Interviewer: The target is a carrier domain-containing protein from Pseudomonadota, and the binder is a nanobody.

Target sequence: MPLQNQLIEMLAQILQLNASSVIIMDGGTPLLGAIPEFDSMAVVTIITALEERFGFVVDDDEIDASVFETVGSLTVFVEAKLQEG

Starting nanobody: EVQLVESGGGLVQAGGSLRLFCAASGFTVSDYIMAWLRQAPGKRREWVALIFSLGRTLYADSVKDRFTISRDNAKNTVSLQMNSLKPEDTAIYFCARNRSGGALLWGQGTQVTVSS

This is the structural model for those sequences.
Amino acid sequence: MPLQNQLIEMLAQILQLNASSVIIMDGGTPLLGAIPEFDSMAVVTIITALEERFGFVVDDDEIDASVFETVGSLTVFVEAKLQEG
Amino acid sequence: EVQLVESGGGLVQAGGSLRLFCAASGFTVSDYIMAWLRQAPGKRREWVALIFSLGRTLYADSVKDRFTISRDNAKNTVSLQMNSLKPEDTAIYFCARNRSGGALLWGQGTQVTVSS
């Protein structure tokens, strides 16, 4: 839960989401395809921010659309990356 | 067992200041996104200020530069410093915790009345 809330913060900053949207977000909140600002450039920006904040490296072959399907799927991906280090 | 209790409300003159407090029990405020909302009589509840788990803040345009949300992790509290108060700030103010897989949690609120 703390990691998920940190990822919501990162998403809100990058996508400039308003507070009313943020306060209701949870693991089931859809991302890619559901939020207009969440495009391929946002994906690159988010991956870069993840690498910077958490200190891991994301290879191109680790990323597909399923990672960014929901807040929850992104959280699971980041959890897995943190356990590799 | 999980609870939010707001306090610090009262009557204040326009241009005055007031500080609200939110005491949390049953969870750690720094693990969640915490917010202040307000509801004036006959109106919908509206968002006022938000503090993220890592400490960044957001404000509604109507209160930007006048209100400051902050957090005291040692006391497990969130506060709202309200400066330059206006009659339109009159409302019941609620402290809230983000959903995070459940229902929104908020307290019973504290009344702020700004007289002209």

How does this design sit on the target?

Designer: All three CDR loops take part. Numbering each chain sequentially, CDR1 meets the target's P2, N5, I8 and V22. CDR2 lies against the target's helical Q6, E9, A12 and Q13 and reaches A19, V22 and R53. CDR3 meets the target's M1, N5, I23 and I24, and its R99 forms a salt bridge with the target's D26. The structures are computer models, and every effect on binding is predicted from them rather than measured.

Interviewer: What is the expected effect of R56L, in CDR2?

Designer: It is expected to enhance binding. Leucine rests against the target's E9 and Q13 as arginine does, and the binder's backbone gains hydrogen bonds to E9 at positions 55 and 56. Arginine has no salt bridge to give up here, and a shorter nonpolar side chain may let the loop settle closer. This variant becomes the current lead.

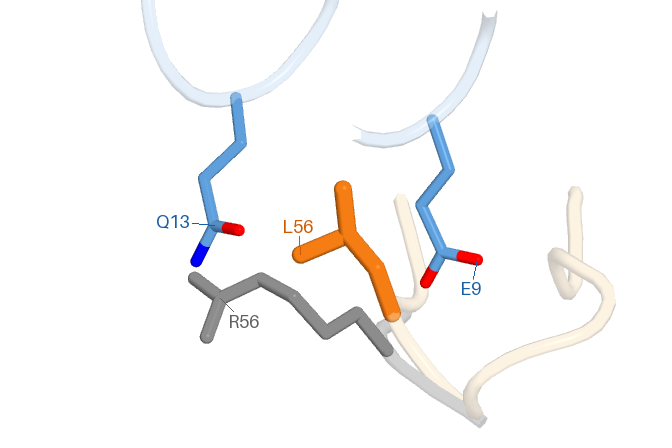
R56L beside the target's E9 and Q13, with the old side chain gray, the new one orange and target residues blue. Throughout, dashed lines are the polar contacts of just the one model drawn; the text follows the consensus of the predictions, so the two can differ.

Interviewer: Suppose I claim that D31G, in CDR1, makes a better binder than the current lead. Do you agree?

Designer: I disagree; it is predicted to bind worse. The binder's D31 leans on the target's P2 and hydrogen-bonds through its backbone to N5. With glycine, no reliable binding arrangement emerges. Removing the side chain and loosening the backbone could undermine both contacts.

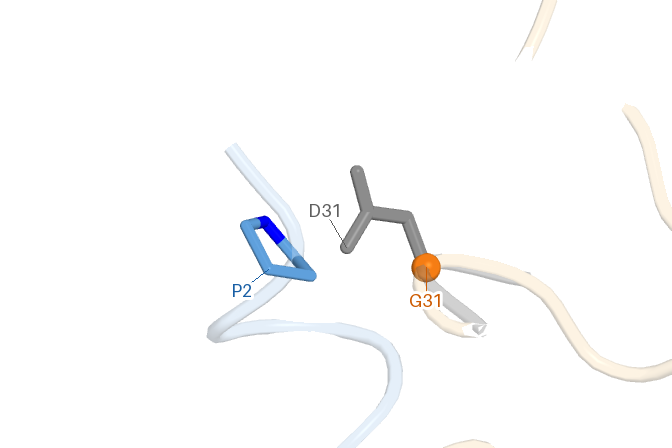
D31G near the target's P2.

Interviewer: Does S53K leave the target bound more firmly?

Designer: No, far less firmly, by prediction. This CDR2 serine only grazes the target's N5, Q6 and E9, and the lysine variant cannot be placed with confidence. The nearby glutamate might seem to invite a positive charge, but there is probably too little room for so long a side chain.

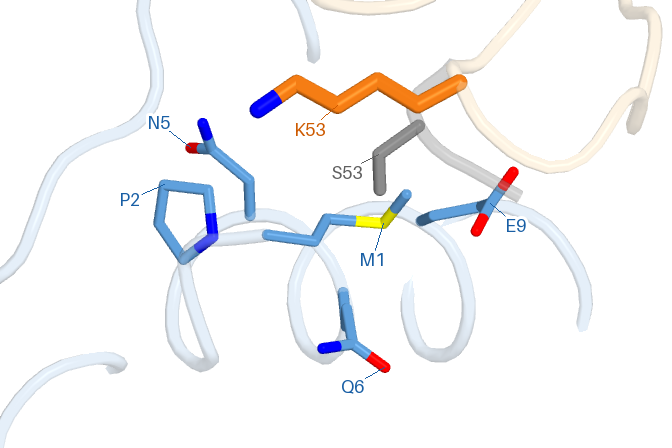
S53K with the target's M1, P2, N5, Q6 and E9.

Interviewer: Is L58K likely to strengthen binding?

Designer: No, the prediction is about neutral. This CDR2 position trades leucine's nonpolar contact with the target's A19 for a hydrogen bond from lysine to the backbone of the target's L17. The two may roughly cancel, and the current lead keeps leucine.

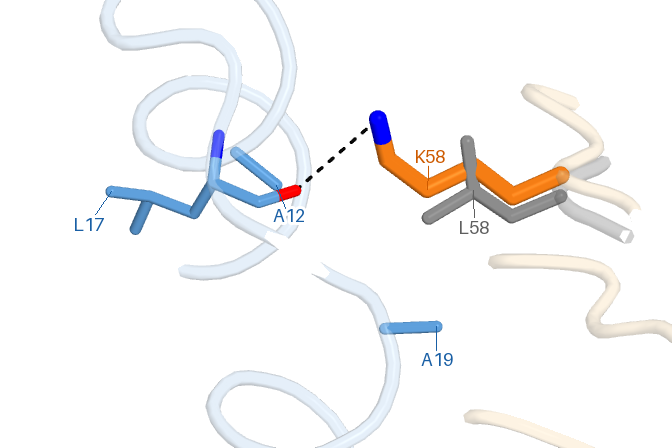
L58K with the target's A12, L17 and A19.

Interviewer: Is F52K a gain or a loss?

Designer: Seemingly a large loss in computed binding. The CDR2 phenylalanine covers the target's E9, A12 and V22, and the lysine variant has no dependable fit. That patch is largely nonpolar, so burying a charge there is probably costly, even beside E9.

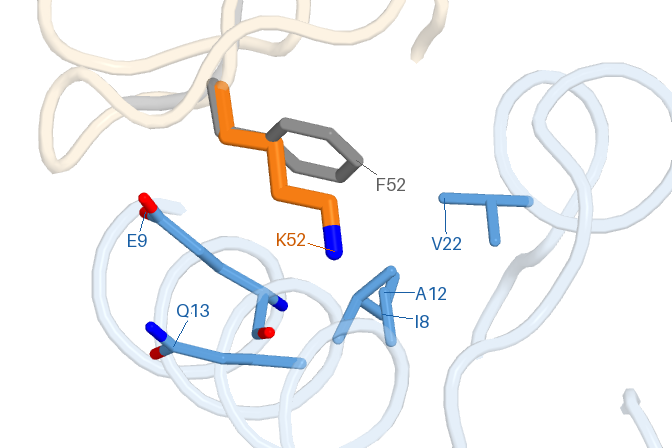
F52K laid onto the earlier design's pose, with the target's I8, E9, A12, Q13 and V22.

Interviewer: What should we expect from S53P?

Designer: It is expected to enhance binding greatly. Where serine only brushes the target, proline nestles against its N5. The ring is compact and restricts the backbone, so it may both fill a small space and hold CDR2 in a suitable shape. The current lead now carries S53P/R56L.

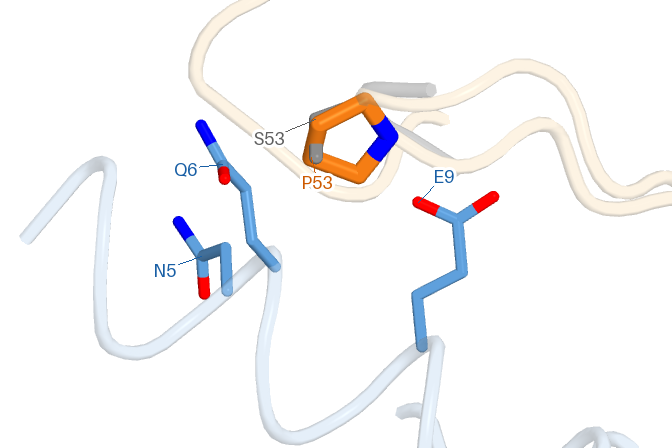
S53P with the target's N5, Q6 and E9.

Interviewer: Agree or disagree: F52K/L56H/N98M improves on the current lead.

Designer: Disagree; it is predicted to bind far worse. The mutations replace the binder's F52 over the nonpolar patch, L56 against the target's E9 and Q13, and N98, which hydrogen-bonds from CDR3 to the target's N5. No trustworthy complex results. F52K is damaging alone and could be enough, so we learn little about the other two.

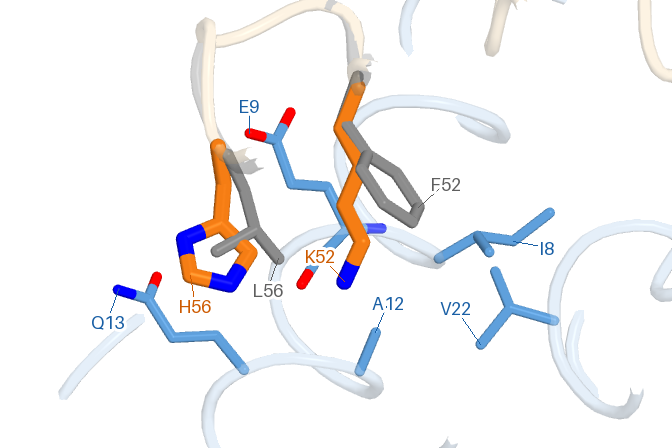
F52K and L56H laid onto the earlier design's pose, with the target's I8, E9, A12, Q13 and V22.

Interviewer: I'm curious whether Y32F, in CDR1, holds the target more firmly.

Designer: No, about as firmly in the model. Tyrosine has only a glancing contact with the target's N5, while phenylalanine rests on the target's M1. The hydroxyl appears dispensable, but the current lead stays as it is.

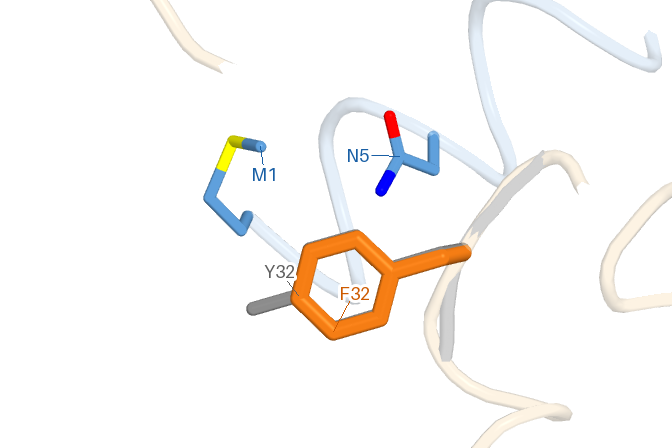
Y32F with the target's M1 and N5.

Interviewer: Is Y32D likely to strengthen binding?

Designer: No, it is predicted to weaken it sharply. Aspartate makes a hydrogen bond to the target's N5, but the binder's N98 loses its own bond to that residue, so one partner merely replaces another. Since tyrosine and phenylalanine do about equally well, the aromatic ring may also support the loops in a way a small charged group cannot.

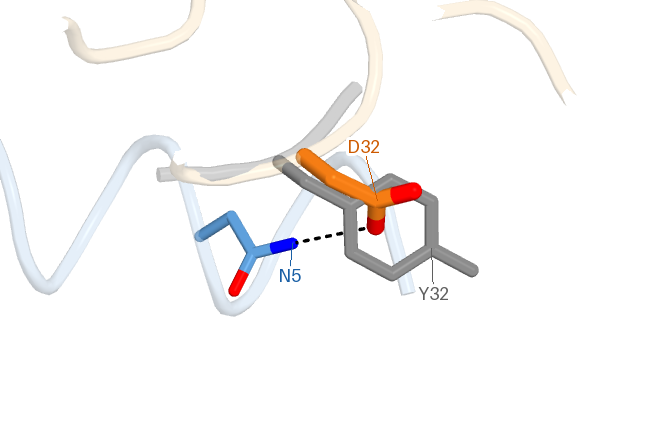
Y32D beside the target's N5.

Interviewer: Gain or loss for D31W/L50V/F52K?

Designer: A large predicted loss. In the current lead, D31 meets the target's P2 and N5, L50 in CDR2 meets its A19 and I23, and F52 covers its E9, A12 and V22. The variant's placement is too uncertain to give new contacts. With F52K present again, the tryptophan and valine cannot be judged separately.

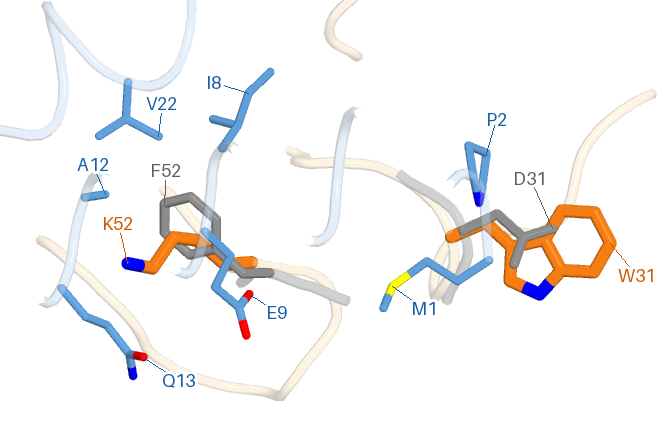
F52K and D31W with the target's M1, P2, I8, E9, A12, Q13 and V22.

Interviewer: What is the expected effect of P53I?

Designer: It is expected to diminish binding greatly. Isoleucine reaches the target's P2 and Q6 as well as N5, and its backbone hydrogen-bonds to E9, while the binder's G101 in CDR3 loses a backbone hydrogen bond to the target's D26. The local contacts alone don't explain the drop. Losing proline's rigidity, or shifting the binder to accommodate more bulk, might.

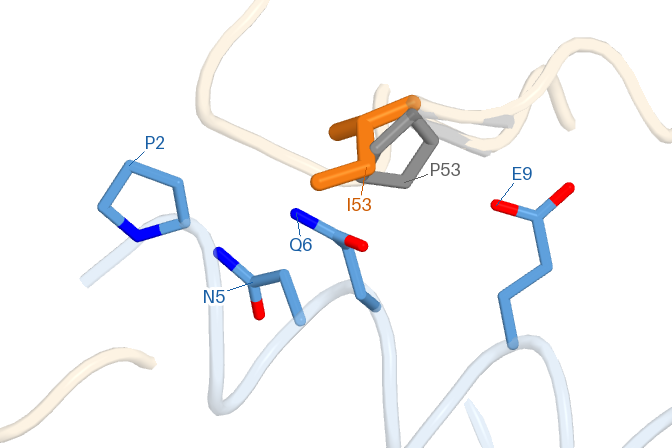
P53I with the target's P2, N5, Q6 and E9.

Interviewer: My claim is that L54Q, in CDR2, gives a better binder. Do you agree?

Designer: No, it is modelled as binding worse. Glutamine keeps leucine's contacts with the target's Q6 and E9, including the backbone hydrogen bond, but loses the target's R53. The binder's L50 also parts from the target's I23. Leucine probably suits the carbon-rich stems of these polar side chains better than an amide does.

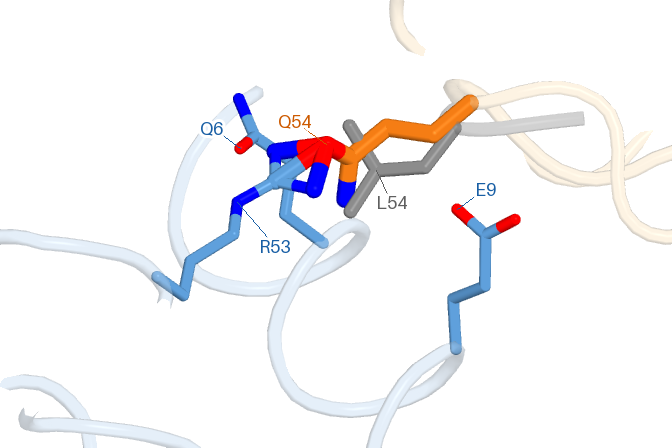
L54Q with the target's Q6, E9 and R53.

Interviewer: Does L50Y/G101K/G102Q leave the target bound more firmly?

Designer: No, much less firmly, according to the prediction. In the current lead, L50 sits on the target's A19 and I23, G101 bonds to its D26, and G102 skims its I24 and D26. The variant finds no convincing fit. All three mutations add bulk, and CDR3 may need its glycines to turn, but no single cause can be picked out.

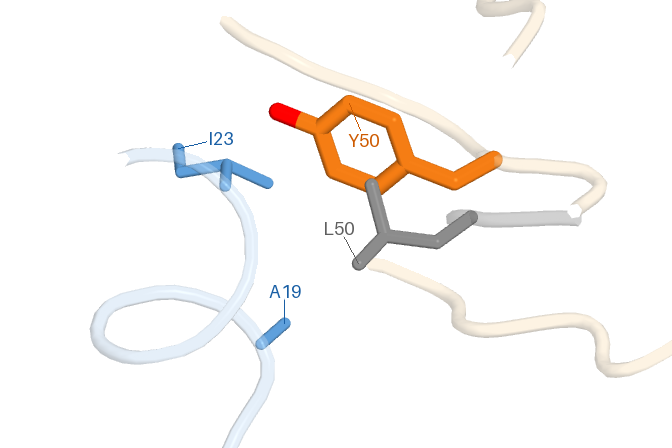
L50Y with the target's A19 and I23.

Interviewer: Is A35R, at the end of CDR1, likely to strengthen binding?

Designer: No, it probably weakens it a great deal in the model. Alanine hardly reaches the target's I23, whereas arginine hydrogen-bonds to that residue's backbone, and the binder's I33 and P53 pick up the target's N5 and Q6, respectively. However, the binder's L50 loses A19, L104 loses I23, and G101 loses its bond to D26. The large charged side chain seems to pry its neighbours off the target.

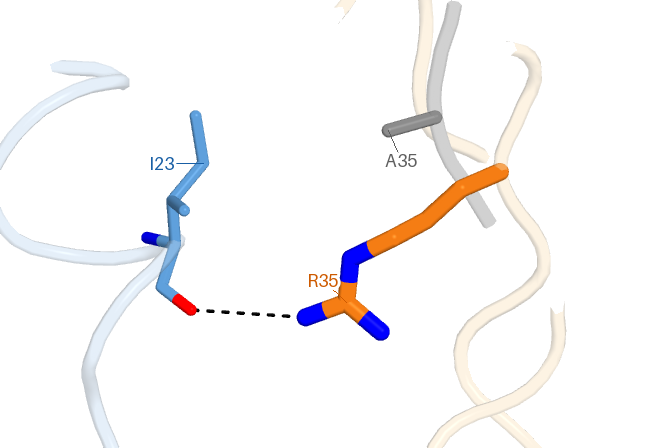
A35R beside the target's I23.

Interviewer: Is I33L/L50Y/L58I a gain or a loss?

Designer: Seemingly a heavy loss in predicted binding. The original residues make nonpolar contacts with the target: I33 with I8, L50 with A19 and I23, and L58 with A19. The variant has no well-defined position on the target. Both variants containing L50Y fare badly, which suggests crowding by tyrosine, though that mutation never appears alone.

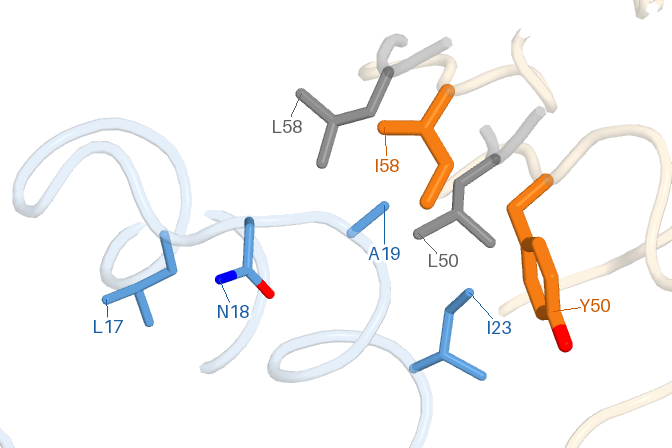
L58I and L50Y with the target's L17, N18, A19 and I23.

Interviewer: What do you expect from P53F?

Designer: Greatly diminished binding is expected. Proline fits against the target's N5, while phenylalanine yields no credible complex. Lysine, isoleucine and phenylalanine differ in chemistry, but all are larger than serine or proline, which points to limited space here.

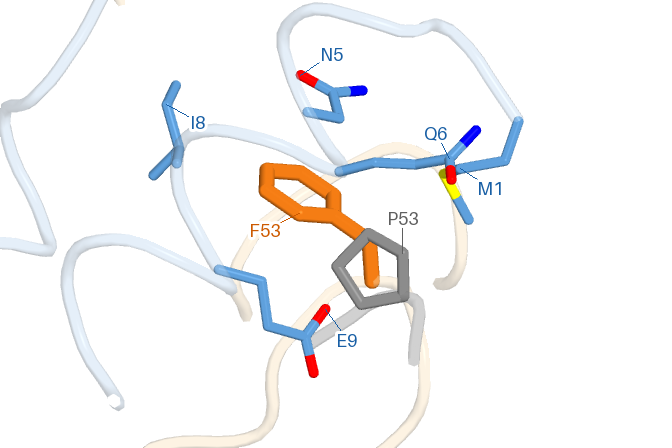
P53F with the target's M1, N5, Q6, I8 and E9.

Interviewer: Agree or disagree: Y32F/F52L/L104F binds better than the current lead.

Designer: Agree, it is predicted to bind better, and it becomes the current lead. In CDR3, F104 extends leucine's contact with the target's I23 to include I24. L52 keeps the target's E9 but gives up A12 and V22, while the binder's L50 and L58 take up V22. F32, like tyrosine, only grazes the target's N5. The binder's R99 gains a salt bridge to the target's D26 as G101 loses its bond there. Y32F alone is about neutral, so repacking around the other two mutations is a plausible explanation, but neither is isolated.

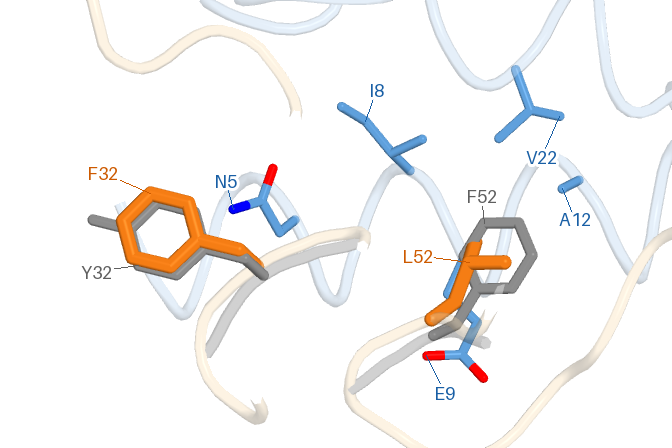
F52L and Y32F with the target's N5, I8, E9, A12 and V22.

Interviewer: Which design is best overall?

Designer: That last variant, which carries Y32F/F52L/S53P/R56L/L104F. It is predicted to bind far better than the starting nanobody, with a confidently modelled interface.

Final sequence: EVQLVESGGGLVQAGGSLRLFCAASGFTVSDFIMAWLRQAPGKRREWVALILPLGLTLYADSVKDRFTISRDNAKNTVSLQMNSLKPEDTAIYFCARNRSGGAFLWGQGTQVTVSS

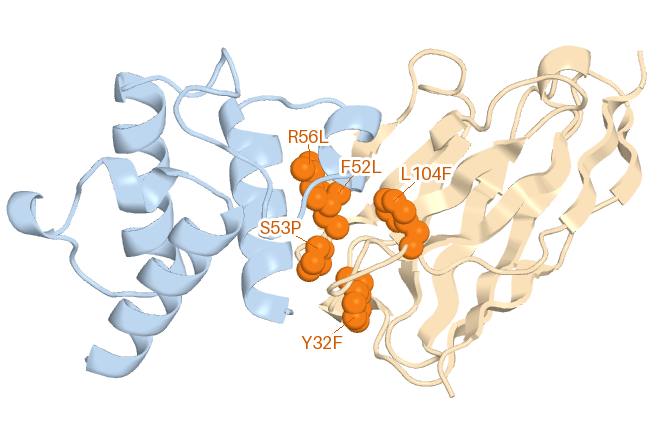
The whole final complex, with the target pale blue, the binder pale orange and side chains that differ from the start as orange spheres.

Interviewer: What does this target want from a binder?

Designer: The predictions favor a compact, largely nonpolar CDR2 along the helix bearing the target's N5, Q6, E9 and Q13. That means proline at binder position 53, leucines at 54 and 56, and phenylalanine or leucine at 52, with the backbone of 54 to 56 hydrogen-bonding to the target's E9.

They also favor nonpolar cover for the target's I8, A19, V22, I23 and I24, supplied by the binder's I33, W47, L50, L58 and F104, although 58 tolerates lysine. Around that, the binder's D31 backbone and N98 bond to the target's N5, and its R99 pairs with the target's D26. Binder position 32 does best with an aromatic ring.

The predictions disfavor bulk at binder position 53, lysine at 52, arginine at 35, aspartate at 32, glycine at 31 and glutamine at 54. An added hydrogen bond is no predicted advantage when it comes at the expense of neighbouring contacts.